Researcher: The site on this Brevundimonas helix-turn-helix transcriptional regulator is mostly helical and rich in arginine and glutamine. How does an antibody grip such a flexible, polar surface?

The target sequence is: MPRAIDVTDPVDRFVGERLRTARLQRGMSQTELGQAMNLSFQQIQKYERGANRISASMLVRAARALGWPVADFFPPEDLDLTSPERVELGAIRGGAALADCFLKMAPAHRTVLLQVAEAFARTGRQADAATREQAPAAR

The starting Fv, numbered sequentially along each chain, is: VH: QVQLVQSGAEVKKPGSSVKVSCKASGGGFGYYAISWVRQAPGQGLEWMGGILPIFGKINYAQKFQGRVTITADESTSTAYMELSSLRSEDTAVYYCARPARPSVALDFWGQGTLVTVSS VL: DIQMTQSPSSLSASVGDRVTITCRASQSEDSQYNWYQQKPGKAPKLLIYAADRLQSGVPSRFSGSGSGTDFTLTISSLQPEDFATYYCQQYGGLRYTFGQGTKVEIK

Co-folded model of the target and the binder:
């Protein structure tokens, strides 16, 4: 049972936003996801807004229905949820690991990495291949 | 660079069918939805349906259910829309469109294919 | 079965005017709301996604707002290149629904 204080928990908000993103990208309505999880669409809506805390067992059901690894719903351990820039990057698979590498490398290497990243970003609207390894297992 | 290149304009008789192709570049085909949107002369945008190949999901707008078939061929990175039992009111420009991930908003549009249905 | 009601269907305005276009969805389940601009003979161009997020390359005079079922596109100071038709659009469950459009014309 969620409590009013839990609604404002940054982790619960992050998980809810990841759930919504995954559902939208999967092309599923809240009703369809609810049917897959034996829940109403209203319950799904509350999870997505962070109004209800989602249990671990329920998150596994959601991950299976959406074809996402369960780990991708959680913020990485070192993500500062009070920093909007880091929250956005951390919401993308591999983003927290990239941020960690960037913070640990020498400044000169950061410059080179940014140049490479900018080059990929210029072509990234056409190369959506980064999501292929995330193809869901049916069960 | 992402491009959606559609097949050329067609002139059709009432009662026949038309199949429009949409070849996508830029990689990742199958991992994003392809939608079909039409626009009759002087009229607004009308979503016809879409396909999301990785999950085998296809949806059609209720108005076109039973007349439209949307398919995708991953080996050629090409989506198809076939509209059957054509009528004069099906005269329109037909667009394919796709989102730029992670958004679902339709960011990339094909050049459009004019289909004219005349008796 | 979502319906999008867009208002007004057309308007006349002068360069420099503030323009507001509204859109109402028949229900708010499961929704992302987007705005598109279309000029004659061209494909639509995405302006605003997720109600209020400005697409890359779109001038800051465009803004979106709204929640629930009511959404607004605002052009703060209309420019000559902004005379076009504007569409709101709702997404949910691999379904896209467009409003009927608003034609913005030179007064």
């Amino acid at each position: 049972m969620p409590r009013a204080i839990d609604v404002t928990d940054p982790v619960d908000r992050f998980v809810g936003e990841r759930l919504r993103t995954a559902r939208l990208q999967r092309g599923m309505s809240q009703t369809e996801l609810g049917q897959a999880m034996n829940l109403s669409f209203q319950q799904i809506q509350k999870y997505e807004r962070g109004a209800n805390r989602i249990s671990a067992s329920m998150l596994v059901r959601a991950a299976r229905a959406l074809g996402w690894p369960v780990a991708d719903f959680f913020p990485p351990e070192d993500l500062d949820l009070t920093s909007p820039e880091r929250v956005e990057l951390g919401a993308i698979r591999g983003g927290a690991a990239l941020a960690d590498c960037f913070l640990k490398m020498a400044p000169a290497h950061r410059t080179v990495l940014l140049q490479v990243a900018e080059a990929f970003a210029r072509t990234g609207r056409q190369a959506d291949a980064a999501t292929r390894e995330q193809a869901p297992a049916a069960r | 660079q992402v491009q959606l290149v559609q097949s050329g304009a067609e002139v059709k008789k009432p009662g026949s069918s038309v199949k429009v192709s949409c070849k996508a570049s830029g990689g990742g085909f199958g991992y994003y939805a392809i939608s079909w949107v039409r626009q009759a002369p002087g009229q607004g945008l009308e979503w016809m349906g879409g396909i999301l190949p990785i999950f085998g999901k296809i949806n059609y707008a209720q108005k076109f259910q039973g007349r439209v078939t949307i398919t995708a061929d991953e080996s050629t990175s090409t989506a198809y829309m076939e509209l059957s039992s054509l009528r004069s009111e099906d005269t329109a420009v037909y667009y394919c469109a796709r989102p730029a991930r992670p958004s679902v908003a339709l960011d990339f549009w094909g050049q459009g294919t004019l289909v004219t249905v005349s008796s | 079965d979502i319906q999008m009601t867009q208002s007004p269907s057309s308007l006349s305005a002068s360069v420099g005017d503030r323009v507001t276009i509204t859109c109402r969805a028949s229900q708010s389940e499961d929704s992302q709301y987007n705005w598109y601009q279309q000029k004659p003979g061209k494909a639509p161009k995405l302006l605003i996604y997720a109600a209020d997020r400005l697409q890359s390359g779109v001038p800051s005079r465009f803004s979106g707002s709204g929640s629930g079922t009511d959404f607004t596109l605002t052009i703060s100071s209309l420019q000559p290149e902004d005379f076009a038709t504007y569409y709101c659009q709702q997404y949910g469950g691999l379904r896209y629904t467009f409003g009927q459009g608003t034609k913005v014309e030179i007064k």

Modeller: At the outset, heavy CDR-H2 meets target Arg26 and Gly27, CDR-H3 meets target Leu24 and Gln25, and the light chain reaches target Arg20, Arg23 and Leu24. All structures and outcomes here are computed predictions, not measurements.

Researcher: What does light Glu29Asp do in CDR-L1?

Modeller: It is predicted to bind more weakly. Glu29 hydrogen-bonds to target Thr31 and lies against target Phe41. Aspartate may be too short to reach them, but the variant's placement is too uncertain to tell. Glu29 stays.

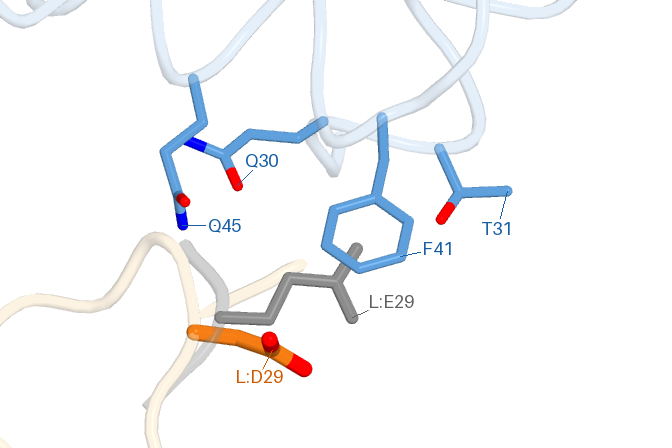
Light Glu29Asp overlaid on the earlier pose near target Thr31 and Phe41, with the old side chain gray, the new orange and target residues blue. Each close-up shows one of several predicted models, with close polar atoms joined by dashes; the discussion ignores those that don't recur across predictions.

Researcher: And heavy Phe55Met, in CDR-H2?

Modeller: This ranks better and becomes the incumbent. Both side chains rest on target Arg26, and flexible methionine may fit the arginine more easily than a rigid ring. The pose shifts, taking heavy Lys57 out of its packing with target Gly27, and light Glu29 off target Phe41.

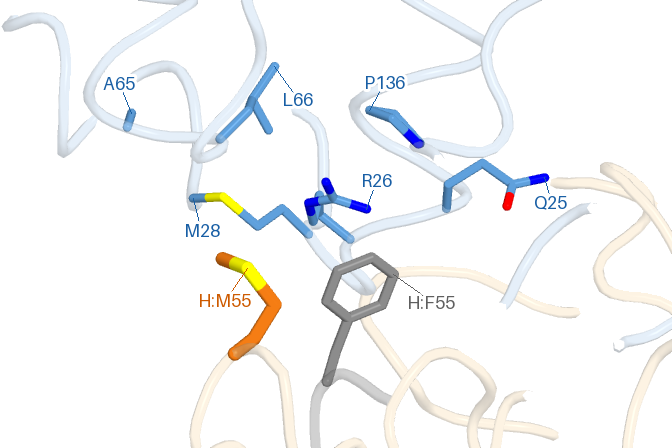
Heavy Phe55Met beside target Arg26 and Met28.

Researcher: How does light Ser31Gly fare in CDR-L1?

Modeller: It ranks about the same, so Ser31 remains. The pose moves, but the hydrogen bond to target Arg20 survives because it uses the binder's backbone, which glycine also supplies.

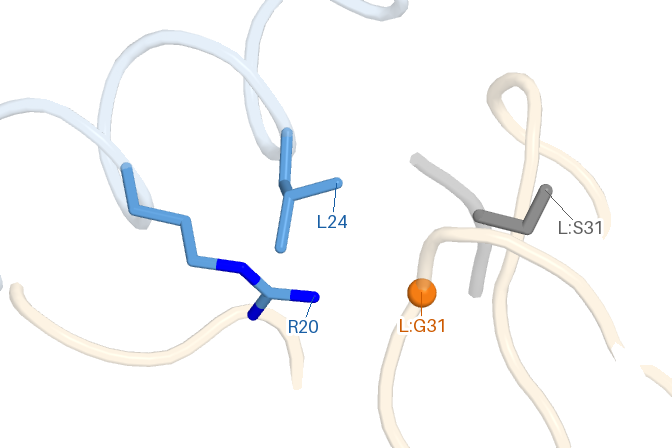
Light Ser31Gly near target Arg20 and Leu24.

Researcher: What about heavy Pro102Asn, in CDR-H3?

Modeller: It is a far better predicted binder and the new incumbent. Proline's backbone hydrogen-bonds to target Gln25, whereas asparagine only grazes target Thr21 and Gln25. Yet the binder resettles, with new backbone hydrogen bonds from heavy Tyr31 to target Arg26 and heavy Ala100 to target Gln25. Heavy Lys57 trades the target's Gly27 backbone and Glu32 salt bridge for its Arg26 backbone, and light Asp30 leaves target Gln30. Removing proline's constraint plausibly lets the loop seat better.

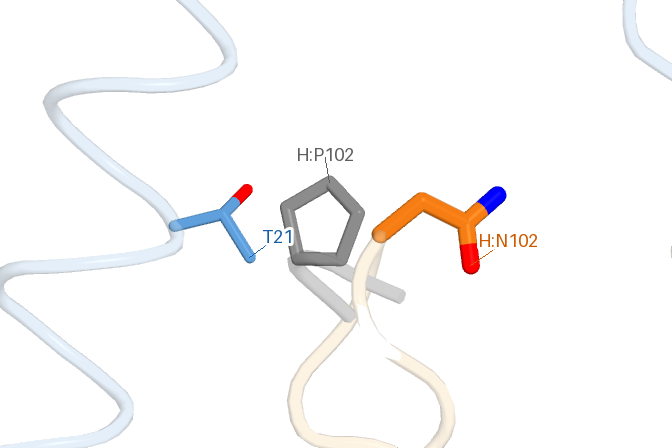
Heavy Pro102Asn near target Thr21.

Researcher: What happens with heavy Leu52His in CDR-H2?

Modeller: The variant ranks worse and is dropped. Histidine keeps leucine's packing on target Arg26 and adds hydrogen bonds to it and to the target's Gln25 backbone, while light Ser31 gains one to target Arg20. However, heavy Ile54 and Lys57 lose their hold on that Arg26, so the new bonds may not repay the disruption.

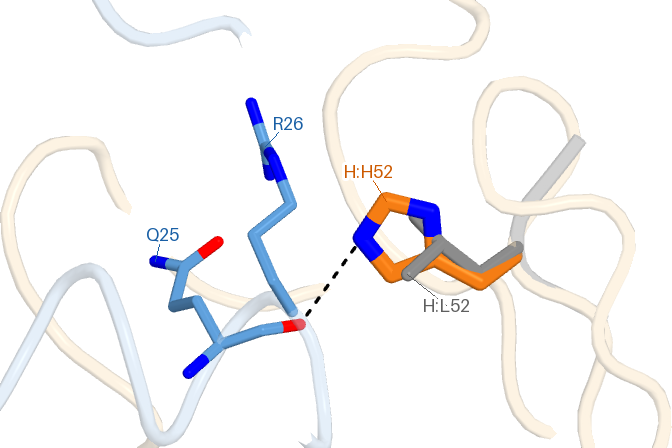
Heavy Leu52His beside target Gln25 and Arg26.

Researcher: What of heavy Met55Arg/Ser103Tyr?

Modeller: The pair is predicted to bind far more weakly. Arg55 adds a hydrogen bond to the target's Arg26 backbone and touches target Met28, but sets positive charge beside positive charge. Tyr103 lies on target Leu24 and Gln25 without serine's backbone bond to the latter. In the shifted pose, heavy Lys57 loses its bond to target Arg26, and light Arg53 its salt bridge to target Glu17. Either mutation could be responsible, and neither is kept.

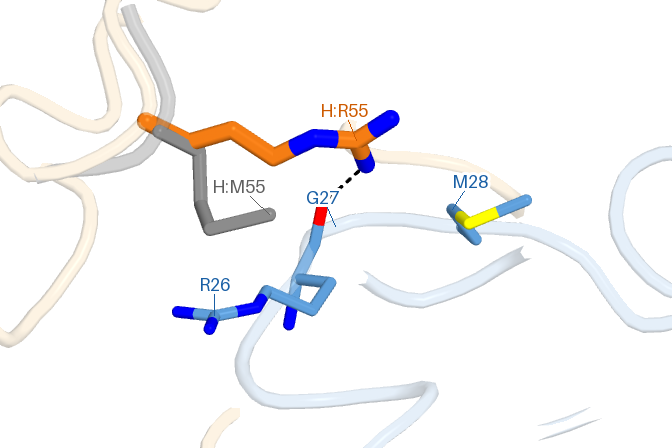
Heavy Met55Arg by target Arg26, Gly27 and Met28.

Researcher: And light Tyr91Lys, in CDR-L3?

Modeller: It is a poorer predicted binder, so Tyr91 stays. Tyrosine both covers target Leu24 and hydrogen-bonds to its backbone. Lysine keeps only the bond, which suggests that the ring's nonpolar contact matters. Heavy Val104 also moves from target Gln25 to Thr21.

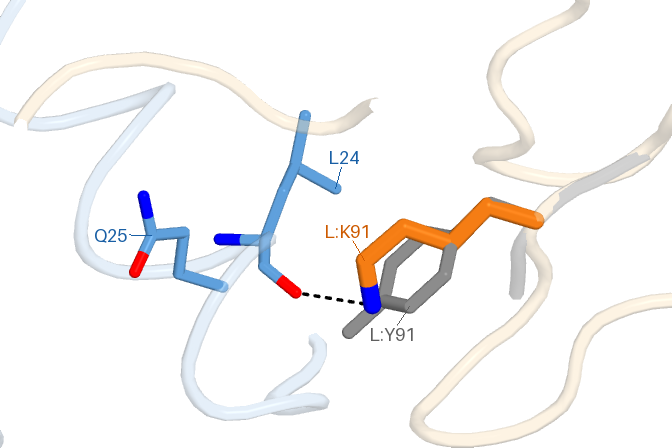
Light Tyr91Lys beside target Leu24 and Gln25.

Researcher: How does heavy Ile54Trp/light Ser56Met compare?

Modeller: It ranks worse than the incumbent. In CDR-H2, Ile54 touches target Arg26 and Gly67, while the bulkier tryptophan sits on target Leu66 and Gly67 in an altered pose. Light position 56, in CDR-L2, has no lasting contact either way. Leaving the arginine is the likelier cost, though the mutations are not separated.

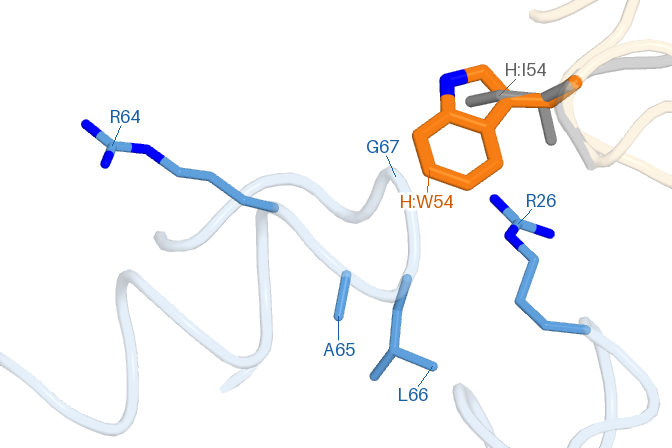
Heavy Ile54Trp near target Arg26, Leu66 and Gly67.

Researcher: What about light Ser56Gly alone?

Modeller: Predicted binding is essentially unchanged, and Ser56 stays. The pose shifts, but neither residue holds on to the target, so there seems little to gain or lose.

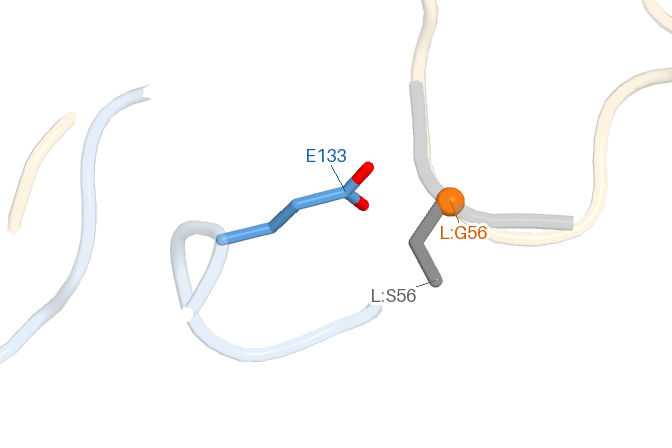
Light Ser56Gly with target Glu133.

Researcher: And heavy Pro99Leu/light Tyr91His?

Modeller: This combination ranks worse and is set aside. In CDR-H3, leucine packs against target Gln25, which proline only brushes. Histidine still contacts target Leu24 but lacks tyrosine's bond to its backbone. As the pose adjusts, heavy Lys57 bonds to the target's Gly27 backbone and heavy Arg101 stops packing on target Asp72. The missing tyrosine bond may matter, but Leu99 could contribute too.

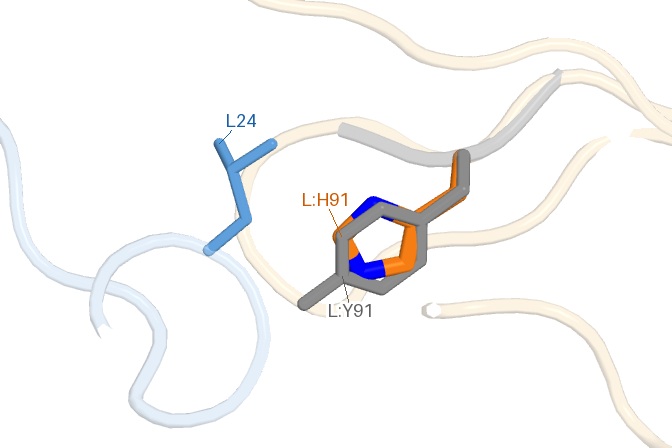
Light Tyr91His beside target Leu24.

Researcher: What does heavy Ser103Thr do in CDR-H3?

Modeller: It ranks level with the incumbent, which keeps serine. Both residues hydrogen-bond through their backbone to target Gln25, and the extra methyl appears to be tolerated.

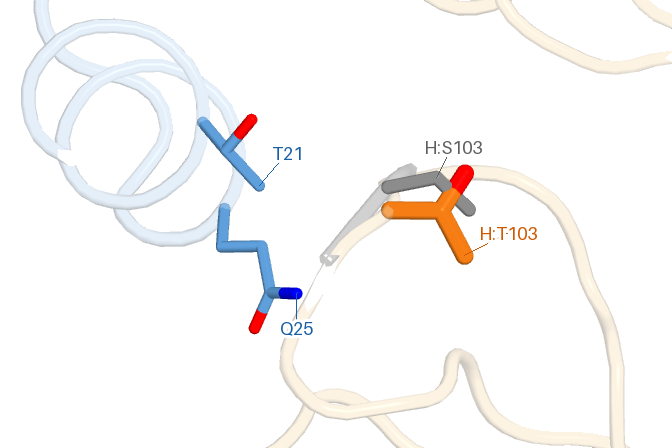
Heavy Ser103Thr near target Thr21 and Gln25.

Researcher: And light Arg53Lys, in CDR-L2?

Modeller: The ranking hardly changes, and Arg53 remains. Its salt bridge to target Glu17 fades to a glancing contact with lysine, while heavy Lys57 gains a bond to the target's Gly27 backbone. Either these offset each other or the bridge contributes little.

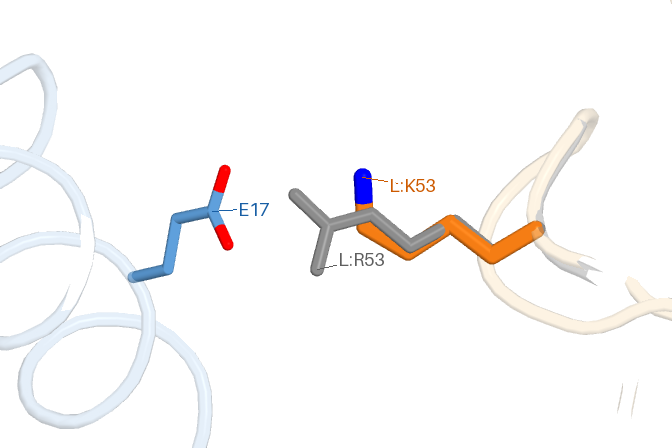
Light Arg53Lys near target Glu17.

Researcher: How does heavy Arg101Ser fare in CDR-H3?

Modeller: It is predicted to bind more weakly and is discarded. Arginine packs and forms a salt bridge with target Asp72, and its backbone bonds to target Gln25. Serine keeps none of this. The contacts that heavy Tyr31, Lys57 and Ala100 gained with Pro102Asn also vanish, and the earlier ones to target Gly27, Gln30 and Glu32 return. Arg101 therefore seems to anchor the newer pose.

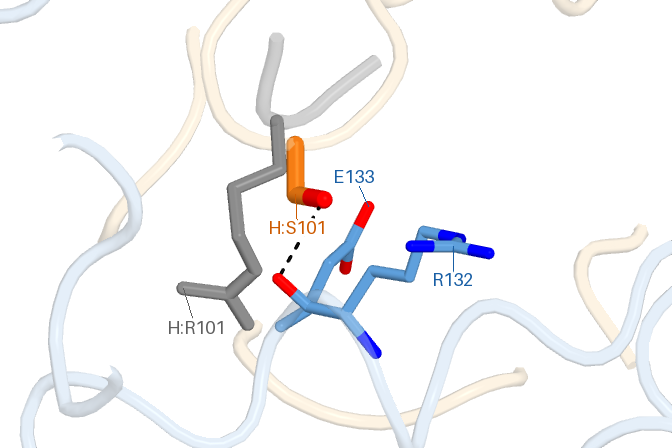
Heavy Arg101Ser with target Arg132 and Glu133.

Researcher: What about heavy Met55Tyr/light Ser56Asp?

Modeller: That is a far poorer predicted binder, so the incumbent stands. Tyrosine adds a hydrogen bond to the packing on target Arg26, but the pose shifts and heavy Tyr31, Leu52 and Ile54 all lose that arginine. Heavy Asn102 picks up target Arg18, Trp68 and Asp72, and light Asp56 makes no stable contact. The ring may disturb the cluster around the arginine, although an effect of the aspartate cannot be excluded.

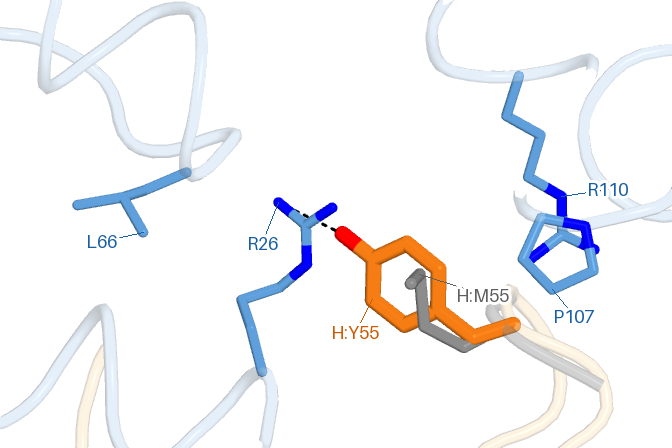
Heavy Met55Tyr near target Arg26 and Leu66.

Researcher: And light Gln32Phe/Tyr49Trp?

Modeller: It ranks worse, and neither mutation is retained. In CDR-L1, phenylalanine keeps glutamine's contact with target Leu24 and adds target Arg20. Framework position 49 does not steadily engage the target with either ring. These contacts do not explain the decline.

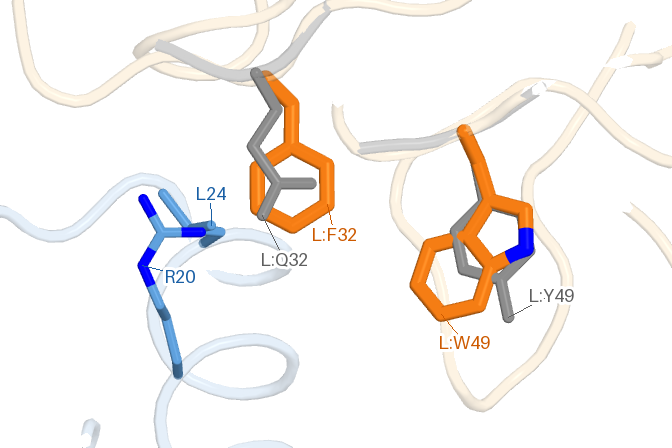
Light Gln32Phe/Tyr49Trp, with target Arg20 and Leu24.

Researcher: What happens with heavy Asn102Phe/light Gln32Glu?

Modeller: It is predicted to bind more tightly and becomes the incumbent. Where asparagine skims target Thr21 and Gln25, phenylalanine packs against target Arg18, Trp68 and Asp72. Glu32 rests on target Leu24 as glutamine does. The pose shifts, with heavy Lys57 gaining the target's Gly27 backbone and heavy Arg101 losing its packing, but not its salt bridge, with target Asp72. A ring suits arginine and tryptophan neighbors, and an acid may suit this basic surface, so neither gets sole credit.

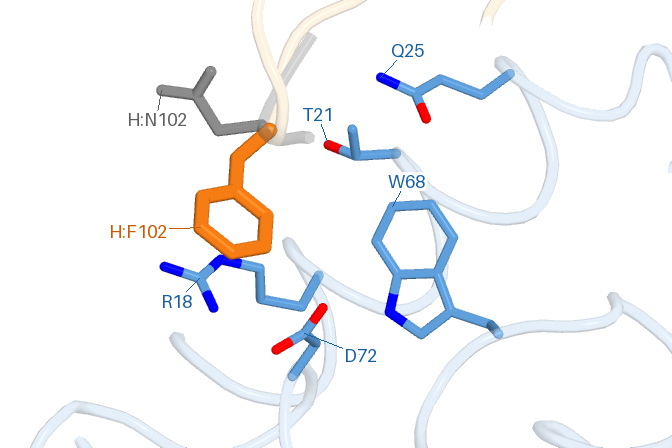
Heavy Asn102Phe among target Arg18, Trp68 and Asp72.

Researcher: And heavy Phe102Leu?

Modeller: Leucine ranks worse, so phenylalanine stays. It touches the same target residues, Arg18, Trp68 and Asp72, in a shifted pose. This suggests that the broad aromatic face offers something a smaller aliphatic side chain cannot.

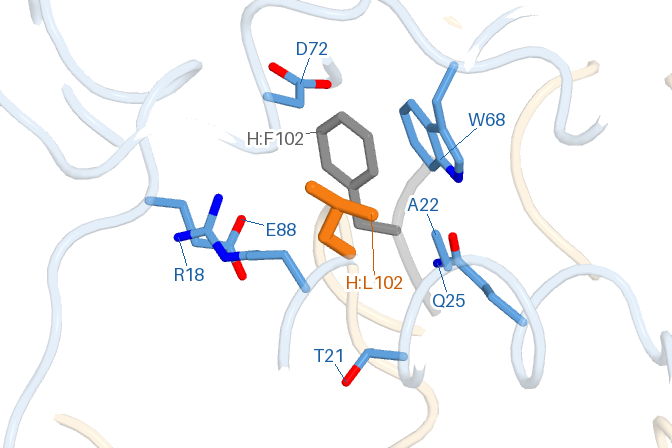
Heavy Phe102Leu among target Arg18, Trp68 and Asp72.

Researcher: Which design is best overall?

Modeller: The one carrying heavy Phe55Met/Pro102Phe and light Gln32Glu. It ranks far better than the start, and its interface is predicted with confidence.

Its sequence is: VH: QVQLVQSGAEVKKPGSSVKVSCKASGGGFGYYAISWVRQAPGQGLEWMGGILPIMGKINYAQKFQGRVTITADESTSTAYMELSSLRSEDTAVYYCARPARFSVALDFWGQGTLVTVSS VL: DIQMTQSPSSLSASVGDRVTITCRASQSEDSEYNWYQQKPGKAPKLLIYAADRLQSGVPSRFSGSGSGTDFTLTISSLQPEDFATYYCQQYGGLRYTFGQGTKVEIK

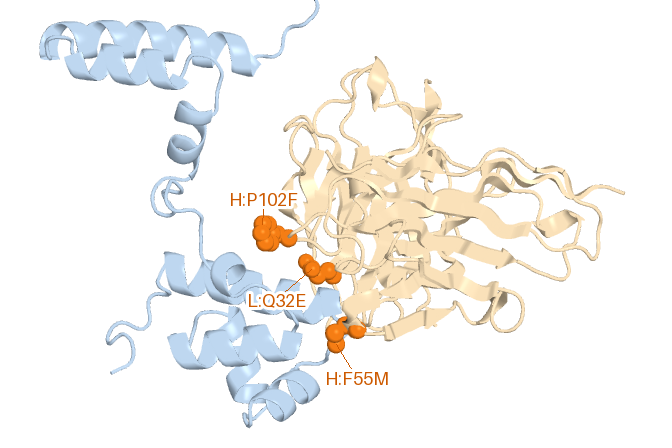
The final complex, with the target pale blue, the binder pale orange and side chains that differ from the start as orange spheres.

Researcher: What does this target want from a binder?

Modeller: The predictions favor surrounding target Arg26 with nonpolar, nonaromatic side chains at heavy Leu52, Ile54 and Met55, supported by hydrogen bonds from heavy Tyr31 and Lys57. In CDR-H3, they favor backbone bonds to target Gln25, Arg101 paired with target Asp72, an aromatic ring at 102 against target Arg18 and Trp68, and a small serine or threonine at 103.

On the light chain, they favor Tyr91, which both covers target Leu24 and bonds to its backbone. Asp30 pairs with target Arg20 and Arg23, though no variant tests it, and glutamate is tentatively preferred at 29. Light positions 31, 53 and 56 tolerate modest changes.

The predictions argue against proline at heavy 102, serine at heavy 101, and added bulk or hydrogen bonds that displace the contacts around target Arg26.